Fitting an antibody to the helices of a ZapA family protein

A helical surface that mixes oily side chains with charges of both signs poses an awkward chemical problem. A binder has to cover the nonpolar groups while giving each charged group either a partner or access to water. The target here, a cell division ZapA family protein from Pseudomonadota, presents such a surface to an antibody Fv. All structures and effects on binding come from computational prediction, with none measured.

Target sequence: MANVTLTIGTRPFTVACRDGEEARLQQLGRMLDERWPGALRAAGNVPGERAMLFVALMLADALDEIQHRPPEGAAVSEPALARIADRLEALANALERDPVAG

Starting design: VH: EVQLVESGGGLVQPGGSLKLSCAASSFNFGNAAINWVRQAPGKGLEWVARINTKAKNYDTYYADSVKDRFTISRDDSKNTAYLQMNNLKTEDTAVYYCARENTFINDYVDYWGQGTLVTVSS VL: QTVVTQEPSLTVSPGGTVTLTCGSSTGADLSGYDVNWVQQKPGQAPRGLIGSTFEKISGTPARFSGSLLGGKAALTLSGVQPEDEAEYYCLLLGSSYAVFGGGTKLTVL

Backbone model:
């Protein structure tokens, strides 16, 4: 088991990972970090849980487009969105279990 | 995958009119804003016009250089955007591209068509 | 009115690192803007690379990154490949406007 520090905006988050998965987790962290400045602006420039929720919504929207490119007028699949939300919530919970001291 | 196909370009005399079409496929057209961007021969890209989604009241915006001469529109039932160009001038000669814009949370342009050539010459 | 300024041309060796910049002619801080980076290879349609200043658009190679550098937007290519030879435009995108820079011609030698 190894610890990886992800920097999202200016804030570090320490996440436990399996040995050999450090590079992959760093890659995923950079994907979050790329979206942070835009999410922060959408949250009124207040860092915190709301800004991170906007990061999650941006990723969910991108995934939804990939999974649900319907003909014009077709409905979006709610089960797929629920699975995405569950995975993102699990990641957010894991991040919050190891908060930054201070 | 995502495709945008422009059509309607051609040769027209100064003062004439043309209507360009941008046919879209493989994405939810109603969820995206559409931009027209032009490129004069040997020159850079110039933004021309933008039309937003139904959720944003189909708001339209134009570059000053084309305001009052060009009209952007869309028909979501046909997955098509249009650019009506009136009172054309020689400086309007360019390849005209349509481009898809994401407007959810952040605004960015991601997919482009191959363009259609408009030549305004006497 | 704001003119968006880019280097007219830059040269980099294969495998090298280069940073393209996008600034306002007035010196305004671009951290409050959504900056897009668009690639256009000779004879081809443009292709989006970076949106919202930092975000790689789907299909953008990992060697491209967007950032802010001293109030300017920046596109950095790390480990440049010969196929990266192209013209690169920045685009300031707002709710009621869009402004392209003049473009940077990147030569890979």
């Amino acid at each position: 088991m190894a610890n990886v520090t992800l920097t999202i905006g200016t804030r570090p988050f320490t996440v436990a990972c399996r040995d050999g998965e450090e590079a992959r987790l760093q890659q995923l962290g950079r994907m979050l970090d790329e979206r942070w400045p835009g999410a922060l602006r959408a949250a009124g420039n207040v860092p915190g849980e709301r800004a991170m929720l906007f990061v999650a919504l941006m990723l969910a929207d991108a995934l939804d487009e990939i999974q649900h490119r319907p003909p014009e007028g077709a409905a979006v699949s709610e089960p797929a969105l629920a699975r995405i939300a569950d995975r993102l919530e699990a990641l957010a919970n894991a991040l919050e279990r190891d908060p930054v001291a201070g | 995958e995502v495709q945008l196909v422009e059509s309607g370009g051609g040769l027209v005399q100064p003062g004439g009119s043309l209507k360009l079409s941008c046919a879209a496929s493989s994405f939810n057209f109603g969820n995206a804003a559409i931009n027209w961007v032009r490129q004069a021969p040997g020159k850079g890209l110039e933004w021309v016009a933008r039309i937003n989604t139904k959720a944003k009241n189909y708001d339209t915006y134009y570059a000053d250089s084309v305001k009052d001469r060009f009209t952007i529109s869309r028909d979501d039932s046909k997955n098509t955007a249009y650019l009506q160009m009136n009172n054309l001038k020689t400086e309007d000669t360019a390849v005209y591209y349509c481009a898809r814009e994401n407007t959810f949370i952040n605004d960015y342009v991601d997919y482009w068509g191959q363009g259609t050539l408009v030549t305004v010459s006497s | 009115q704001t003119v968006v300024t880019q280097e007219p041309s830059l040269t980099v060796s294969p495998g090298g690192t280069v940073t393209l910049t996008c600034g306002s002619s007035t010196g305004a801080d671009l951290s409050g803007y959504d900056v897009n980076w668009v690639q256009q290879k000779p004879g081809q349609a443009p292709r989006g690379l970076i949106g919202s200043t930092f975000e790689k658009i789907s299909g953008t190679p990992a060697r491209f990154s967007g950032s802010l550098l001293g109030g300017k937007a920046a596109l950095t290519l790390s480990g440049v490949q010969p196929e990266d030879e192209a013209e690169y435009y920045c685009l300031l995108l707002g709710s009621s406007y869009a402004v392209f820079g003049g473009g940077t011609k990147l030569t890979v030698l």

Residues are numbered sequentially along each chain, without an antibody numbering scheme. At the start, in CDR-H3, heavy Phe104 rests against target Leu57 and Asp61, heavy Ile105 meets target Phe54 and Met58, and heavy Arg100 forms a salt bridge with target Glu65. In CDR-L1, light Asp34 pairs with target Arg41. In CDR-L2, light Phe54 lies against target Glu34 and Pro37, light Glu55 pairs with target Arg35, and light Lys56 with target Glu34. This is the first working design, and only a variant that outranks it takes its place.

Consider light D34L. Relative to the working design, predicted affinity is lowered. The aspartate offers a countercharge to target Arg41, which leucine cannot do. That loss is a plausible cause, although the variant cannot be placed reliably on the target.

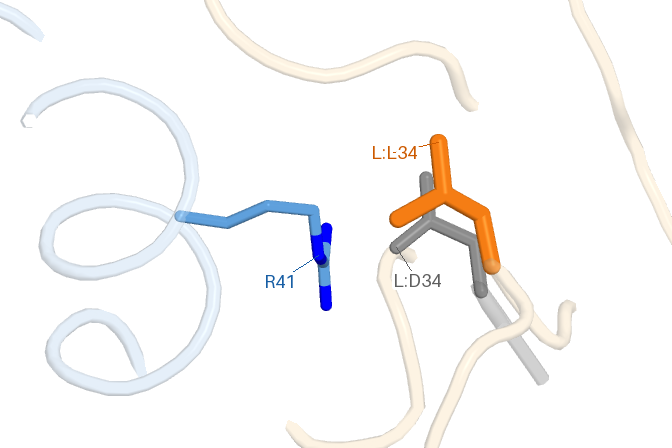
Light D34L beside target Arg41, with the old side chain in gray, the new one in orange and the target in blue. The close-ups each come from a single predicted structure, whose polar contacts are dashed; a bond that most other predictions lack is treated as absent in the text.

With heavy N106S included, the binder is expected to track the working design closely. This CDR-H3 asparagine only grazes target Gly38, Arg41 and Met58, and serine still brushes Met58. One small polar residue seems to serve as well as the other, and asparagine stays.

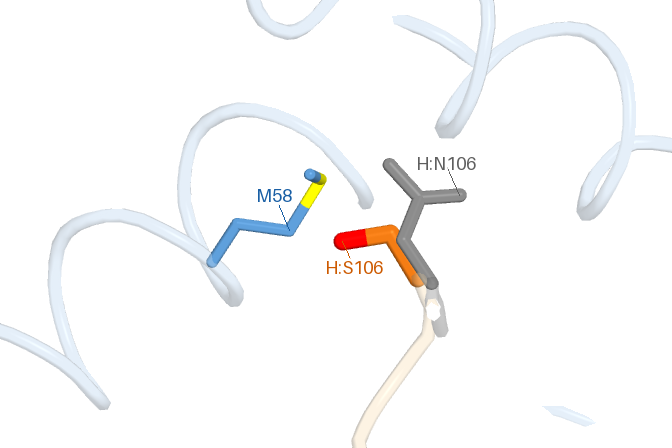
Heavy N106S near target Met58, with the old binder laid onto the new pose.

Under the heavy G30D variant, the modelled interaction is essentially unaffected. Neither glycine nor aspartate keeps a lasting contact with the target from this CDR-H1 position, so the added charge appears to have little to act on.

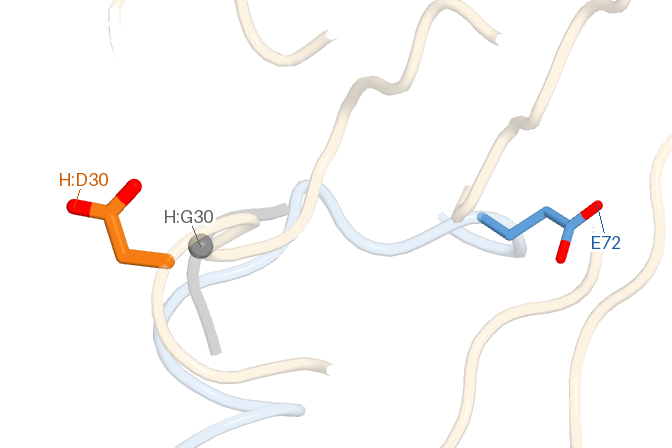
Heavy G30D, shown with target Glu72.

Consider heavy F104V. Computed affinity falls below that of the working design. The phenylalanine ring spreads across target Leu57 and Asp61, while the valine variant has no dependable pose. A short, branched side chain probably cannot cover the same stretch of helix.

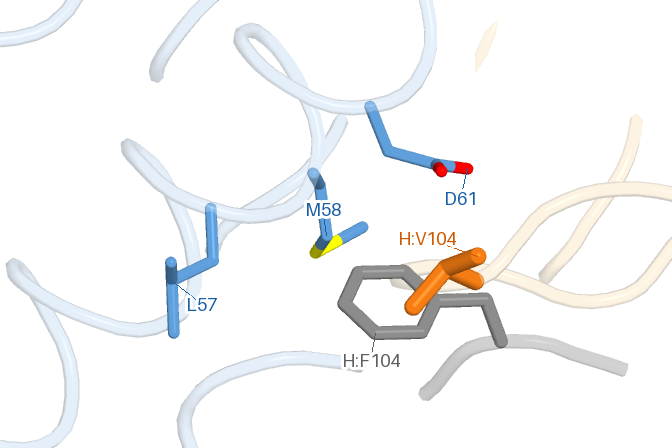
Heavy F104V overlaid on the earlier pose, with target Leu57, Met58 and Asp61.

As long as heavy G30N is included, predicted binding stays about level with the working design. Asparagine, like glycine and aspartate, makes no persistent contact here. The position seems to lie outside the interface, and glycine is retained.

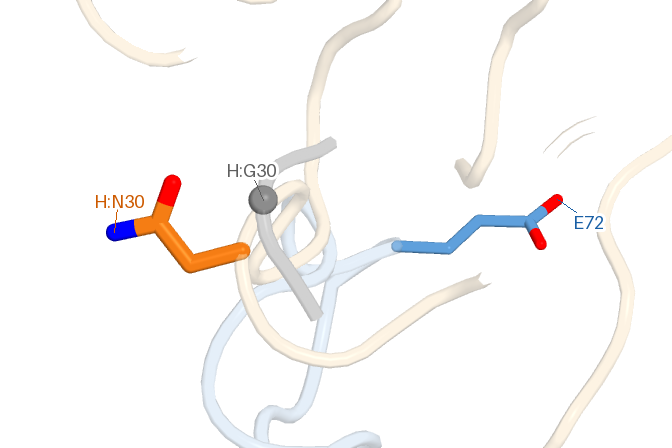
Heavy G30N, shown with target Glu72.

Under the heavy I105P variant, interaction is predicted to be disfavoured. Isoleucine gives target Phe54 and Met58 a hydrophobic partner, and with proline the binder's placement becomes uncertain. Proline has less reach and restricts the backbone, so lost packing or a distorted loop could be responsible.

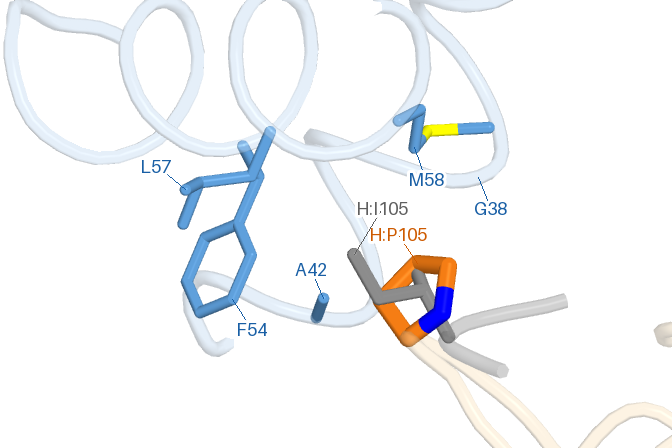
Heavy I105P among target Gly38, Ala42, Phe54, Leu57 and Met58.

Consider heavy F104P. Predicted affinity is lowered, and no clear pose emerges. Like valine, proline removes the ring that lies against target Leu57 and Asp61. That shared loss is the simplest reading, though backbone strain may add to it.

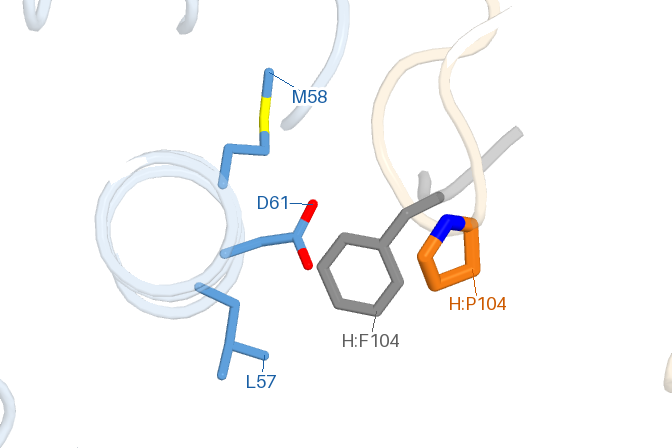
Heavy F104P overlaid on the earlier pose, with target Leu57, Met58 and Asp61.

As long as light E55Q is included, the binder is predicted to outbind the working design. Glutamine gives up the salt bridge to target Arg35 but still lies against that residue, and neighbouring light Lys56 now packs against target Glu34. An exposed salt bridge often earns little, and removing a negative charge near target Glu34 may let the loop sit closer. The edit is carried forward.

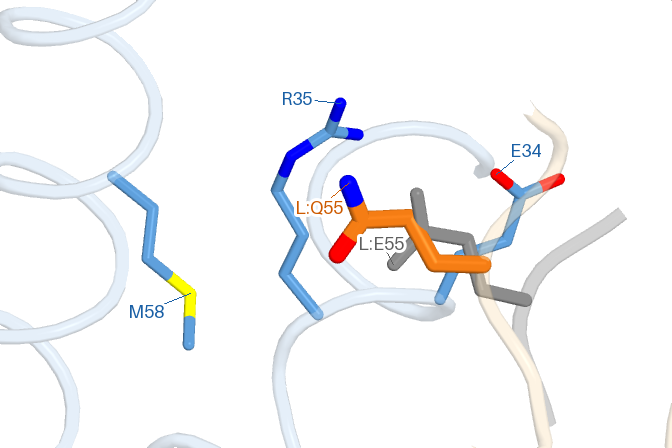
Light E55Q with target Glu34, Arg35 and Met58.

Under the light K56R variant, the computed interaction is favoured. Arginine keeps the lysine's salt bridge, packing and backbone hydrogen bond with target Glu34, and also lies against target Arg30. In the framework, light Ala62 and Phe64 gain backbone hydrogen bonds to that same target arginine. The added contacts apparently outweigh the cost of bringing positive charges together, and light Arg56 joins the working design.

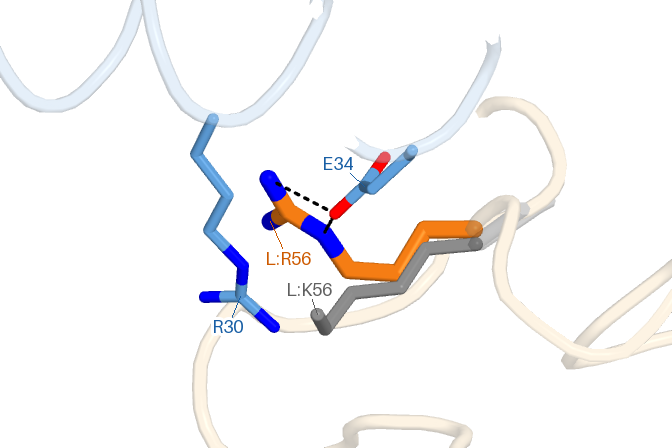
Light K56R with target Arg30 and Glu34.

Consider heavy F104A. Relative to the updated working design, predicted affinity is sharply lowered. Only a methyl group remains where the ring meets target Leu57 and Asp61, and the complex is no longer modelled with confidence. Together with valine and proline, this suggests that the position needs a large side chain.

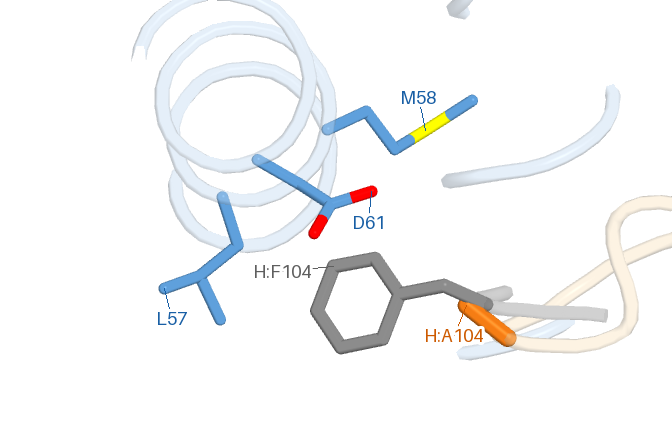
Heavy F104A overlaid on the earlier pose, with target Leu57, Met58 and Asp61.

As long as light F54I is included, the binder is expected to underperform the working design by a wide margin. The phenylalanine covers target Glu34 and Pro37, whereas isoleucine leaves the pose unresolved. Both are hydrophobic, so shape probably matters: a flat aromatic face stacks well against a proline ring.

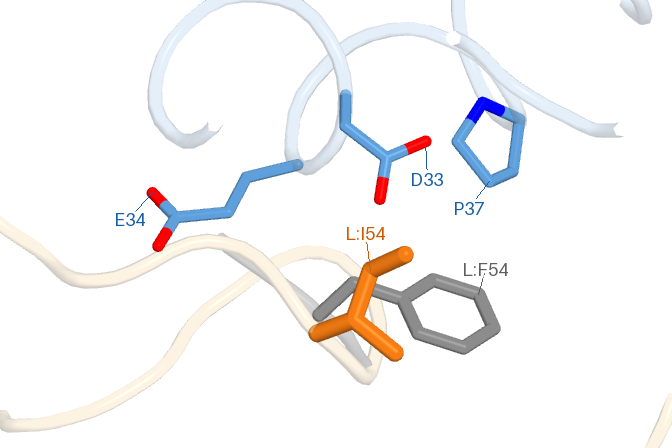
Light F54I overlaid on the earlier pose, with target Asp33, Glu34 and Pro37.

Under the heavy Y111N variant, predicted binding is about unchanged. This CDR-H3 tyrosine forms a hydrogen bond with Arg69 in a target loop, while asparagine holds no regular contact. The bond seems to be worth little, perhaps because water readily replaces it. Tyrosine stays.

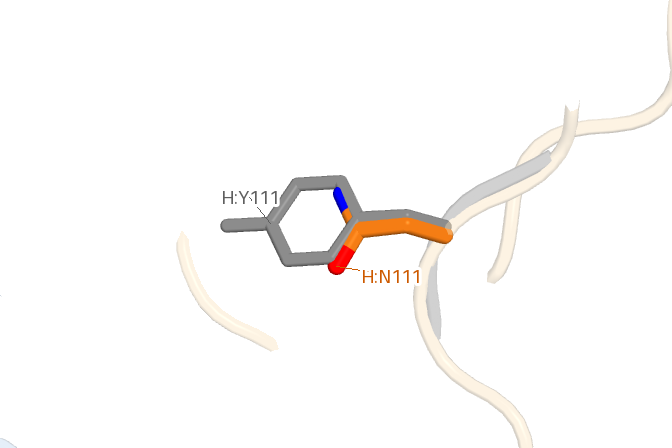
Heavy Y111N, with the old binder laid onto the new pose and no target residue near enough to draw.

Consider light R56N. Modelled affinity drops far below that of the working design. Asparagine preserves the backbone hydrogen bond to target Glu34, but the salt bridge and packing disappear, as do the framework bonds to target Arg30. The arginine's length and charge therefore appear to supply much of this position's value.

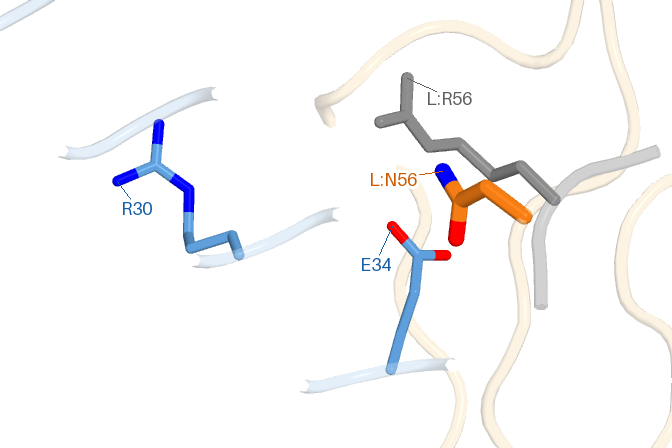
Light R56N with target Arg30 and Glu34.

As long as heavy N106P is included, the binder is predicted to fall well short of the working design. The asparagine now rests against target Met58, and the proline variant finds no convincing placement. Since serine is tolerated in the starting design, the likelier problem is proline's effect on the CDR-H3 backbone.

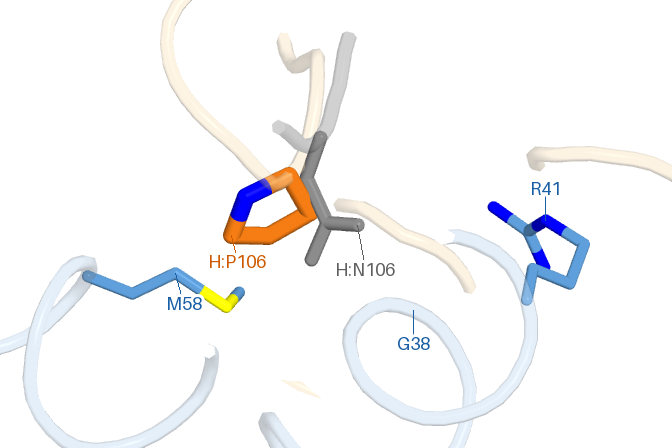
Heavy N106P overlaid on the earlier pose, with target Gly38, Arg41 and Met58.

Under the light R56D variant, the computed interaction is strongly disfavoured. The arginine's contacts with target Arg30 and Glu34 vanish, along with the framework hydrogen bonds. Aspartate also places a negative charge beside target Glu34, probably turning attraction into repulsion.

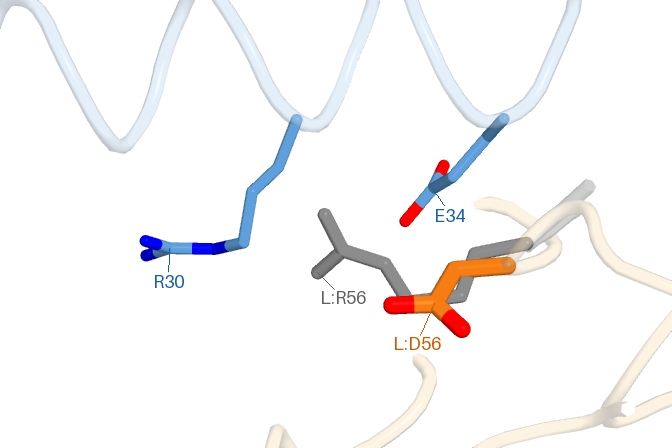
Light R56D with target Arg30 and Glu34.

Consider light S52D. Relative to the working design, predicted affinity is raised. This CDR-L2 serine hardly reaches target Arg41, whereas aspartate forms a salt bridge with it. Light Phe54 loses its contact with target Glu34, but the new charge pair seems to more than compensate. The edit is carried forward.

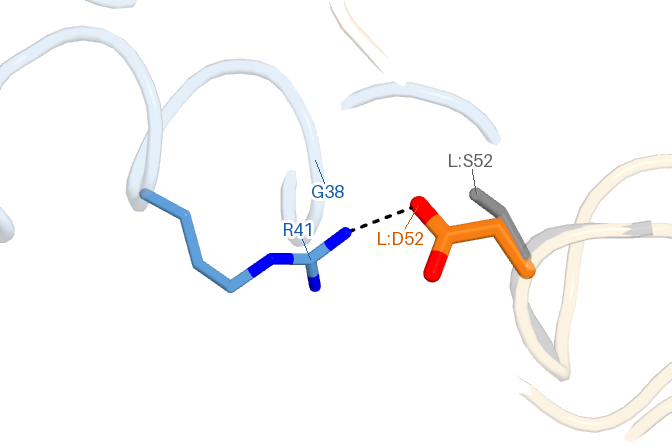
Light S52D with target Gly38 and Arg41.

With heavy Y111E included, the binder is expected to stay close to the working design. The tyrosine now only skims target Arg69, and glutamate makes no sustained contact despite its complementary charge. Heavy Glu1 comes near the like-charged target Glu72 without an evident net cost. The edit is not kept.

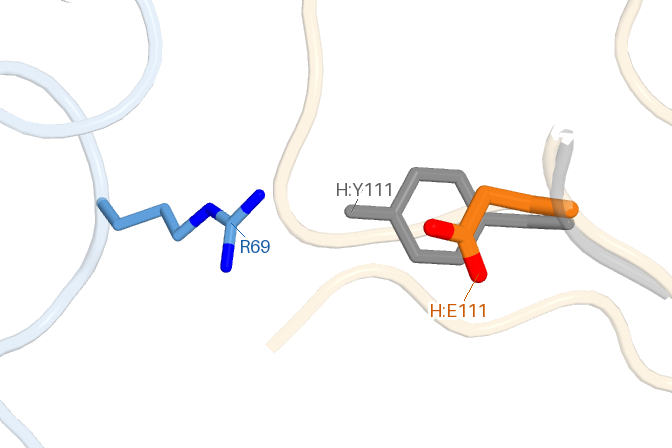
Heavy Y111E with target Arg69.

Under the light R56Y variant, interaction is predicted to be strongly disfavoured, and the pose is in doubt. Tyrosine is large but cannot reproduce the salt bridge to target Glu34, which suggests that bulk alone is no substitute for arginine.

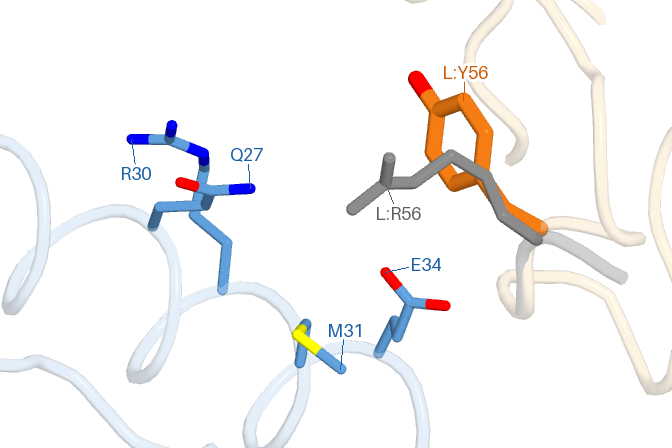
Light R56Y with target Gln27, Arg30, Met31 and Glu34.

The best design of the series combines light S52D, E55Q and K56R with an unchanged heavy chain. It ranks far above the start in predicted binding, and its interface is modelled with moderate confidence.

Final design: VH: EVQLVESGGGLVQPGGSLKLSCAASSFNFGNAAINWVRQAPGKGLEWVARINTKAKNYDTYYADSVKDRFTISRDDSKNTAYLQMNNLKTEDTAVYYCARENTFINDYVDYWGQGTLVTVSS VL: QTVVTQEPSLTVSPGGTVTLTCGSSTGADLSGYDVNWVQQKPGQAPRGLIGDTFQRISGTPARFSGSLLGGKAALTLSGVQPEDEAEYYCLLLGSSYAVFGGGTKLTVL

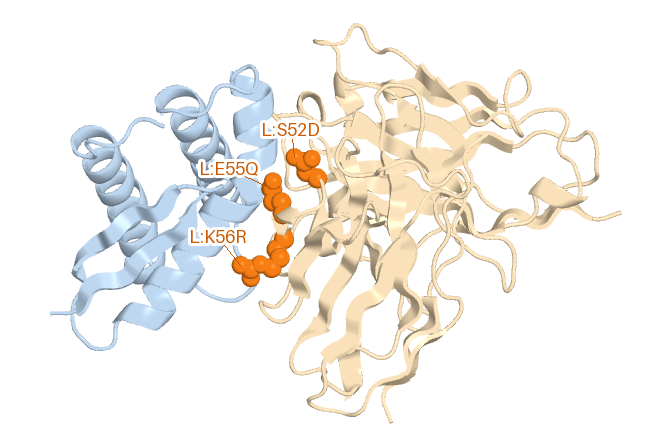
The whole final complex, with the target in pale blue, the binder in pale orange and side chains that differ from the start as orange spheres.

The predictions favour a binder that covers target Phe54, Leu57 and Met58 with substantial hydrophobic side chains, here heavy Phe104 and Ile105, and sets an aromatic ring at light 54 against target Pro37. They favour aspartates at light 34 and 52, near target Arg41, and neutral glutamine over glutamate at light 55. At light 56 they prefer a long, positive side chain that pairs with target Glu34, with arginine ahead of lysine. Heavy Arg100 keeps its salt bridge to target Glu65, although no variant tests its worth.

By the same predictions, the changes to avoid are proline at heavy 104 to 106, loss of either contacting phenylalanine, leucine at light 34, and a neutral or acidic residue at light 56. Heavy 30 and 111 accept the polar replacements tried, and heavy 106 accepts serine, all without a clear computed gain.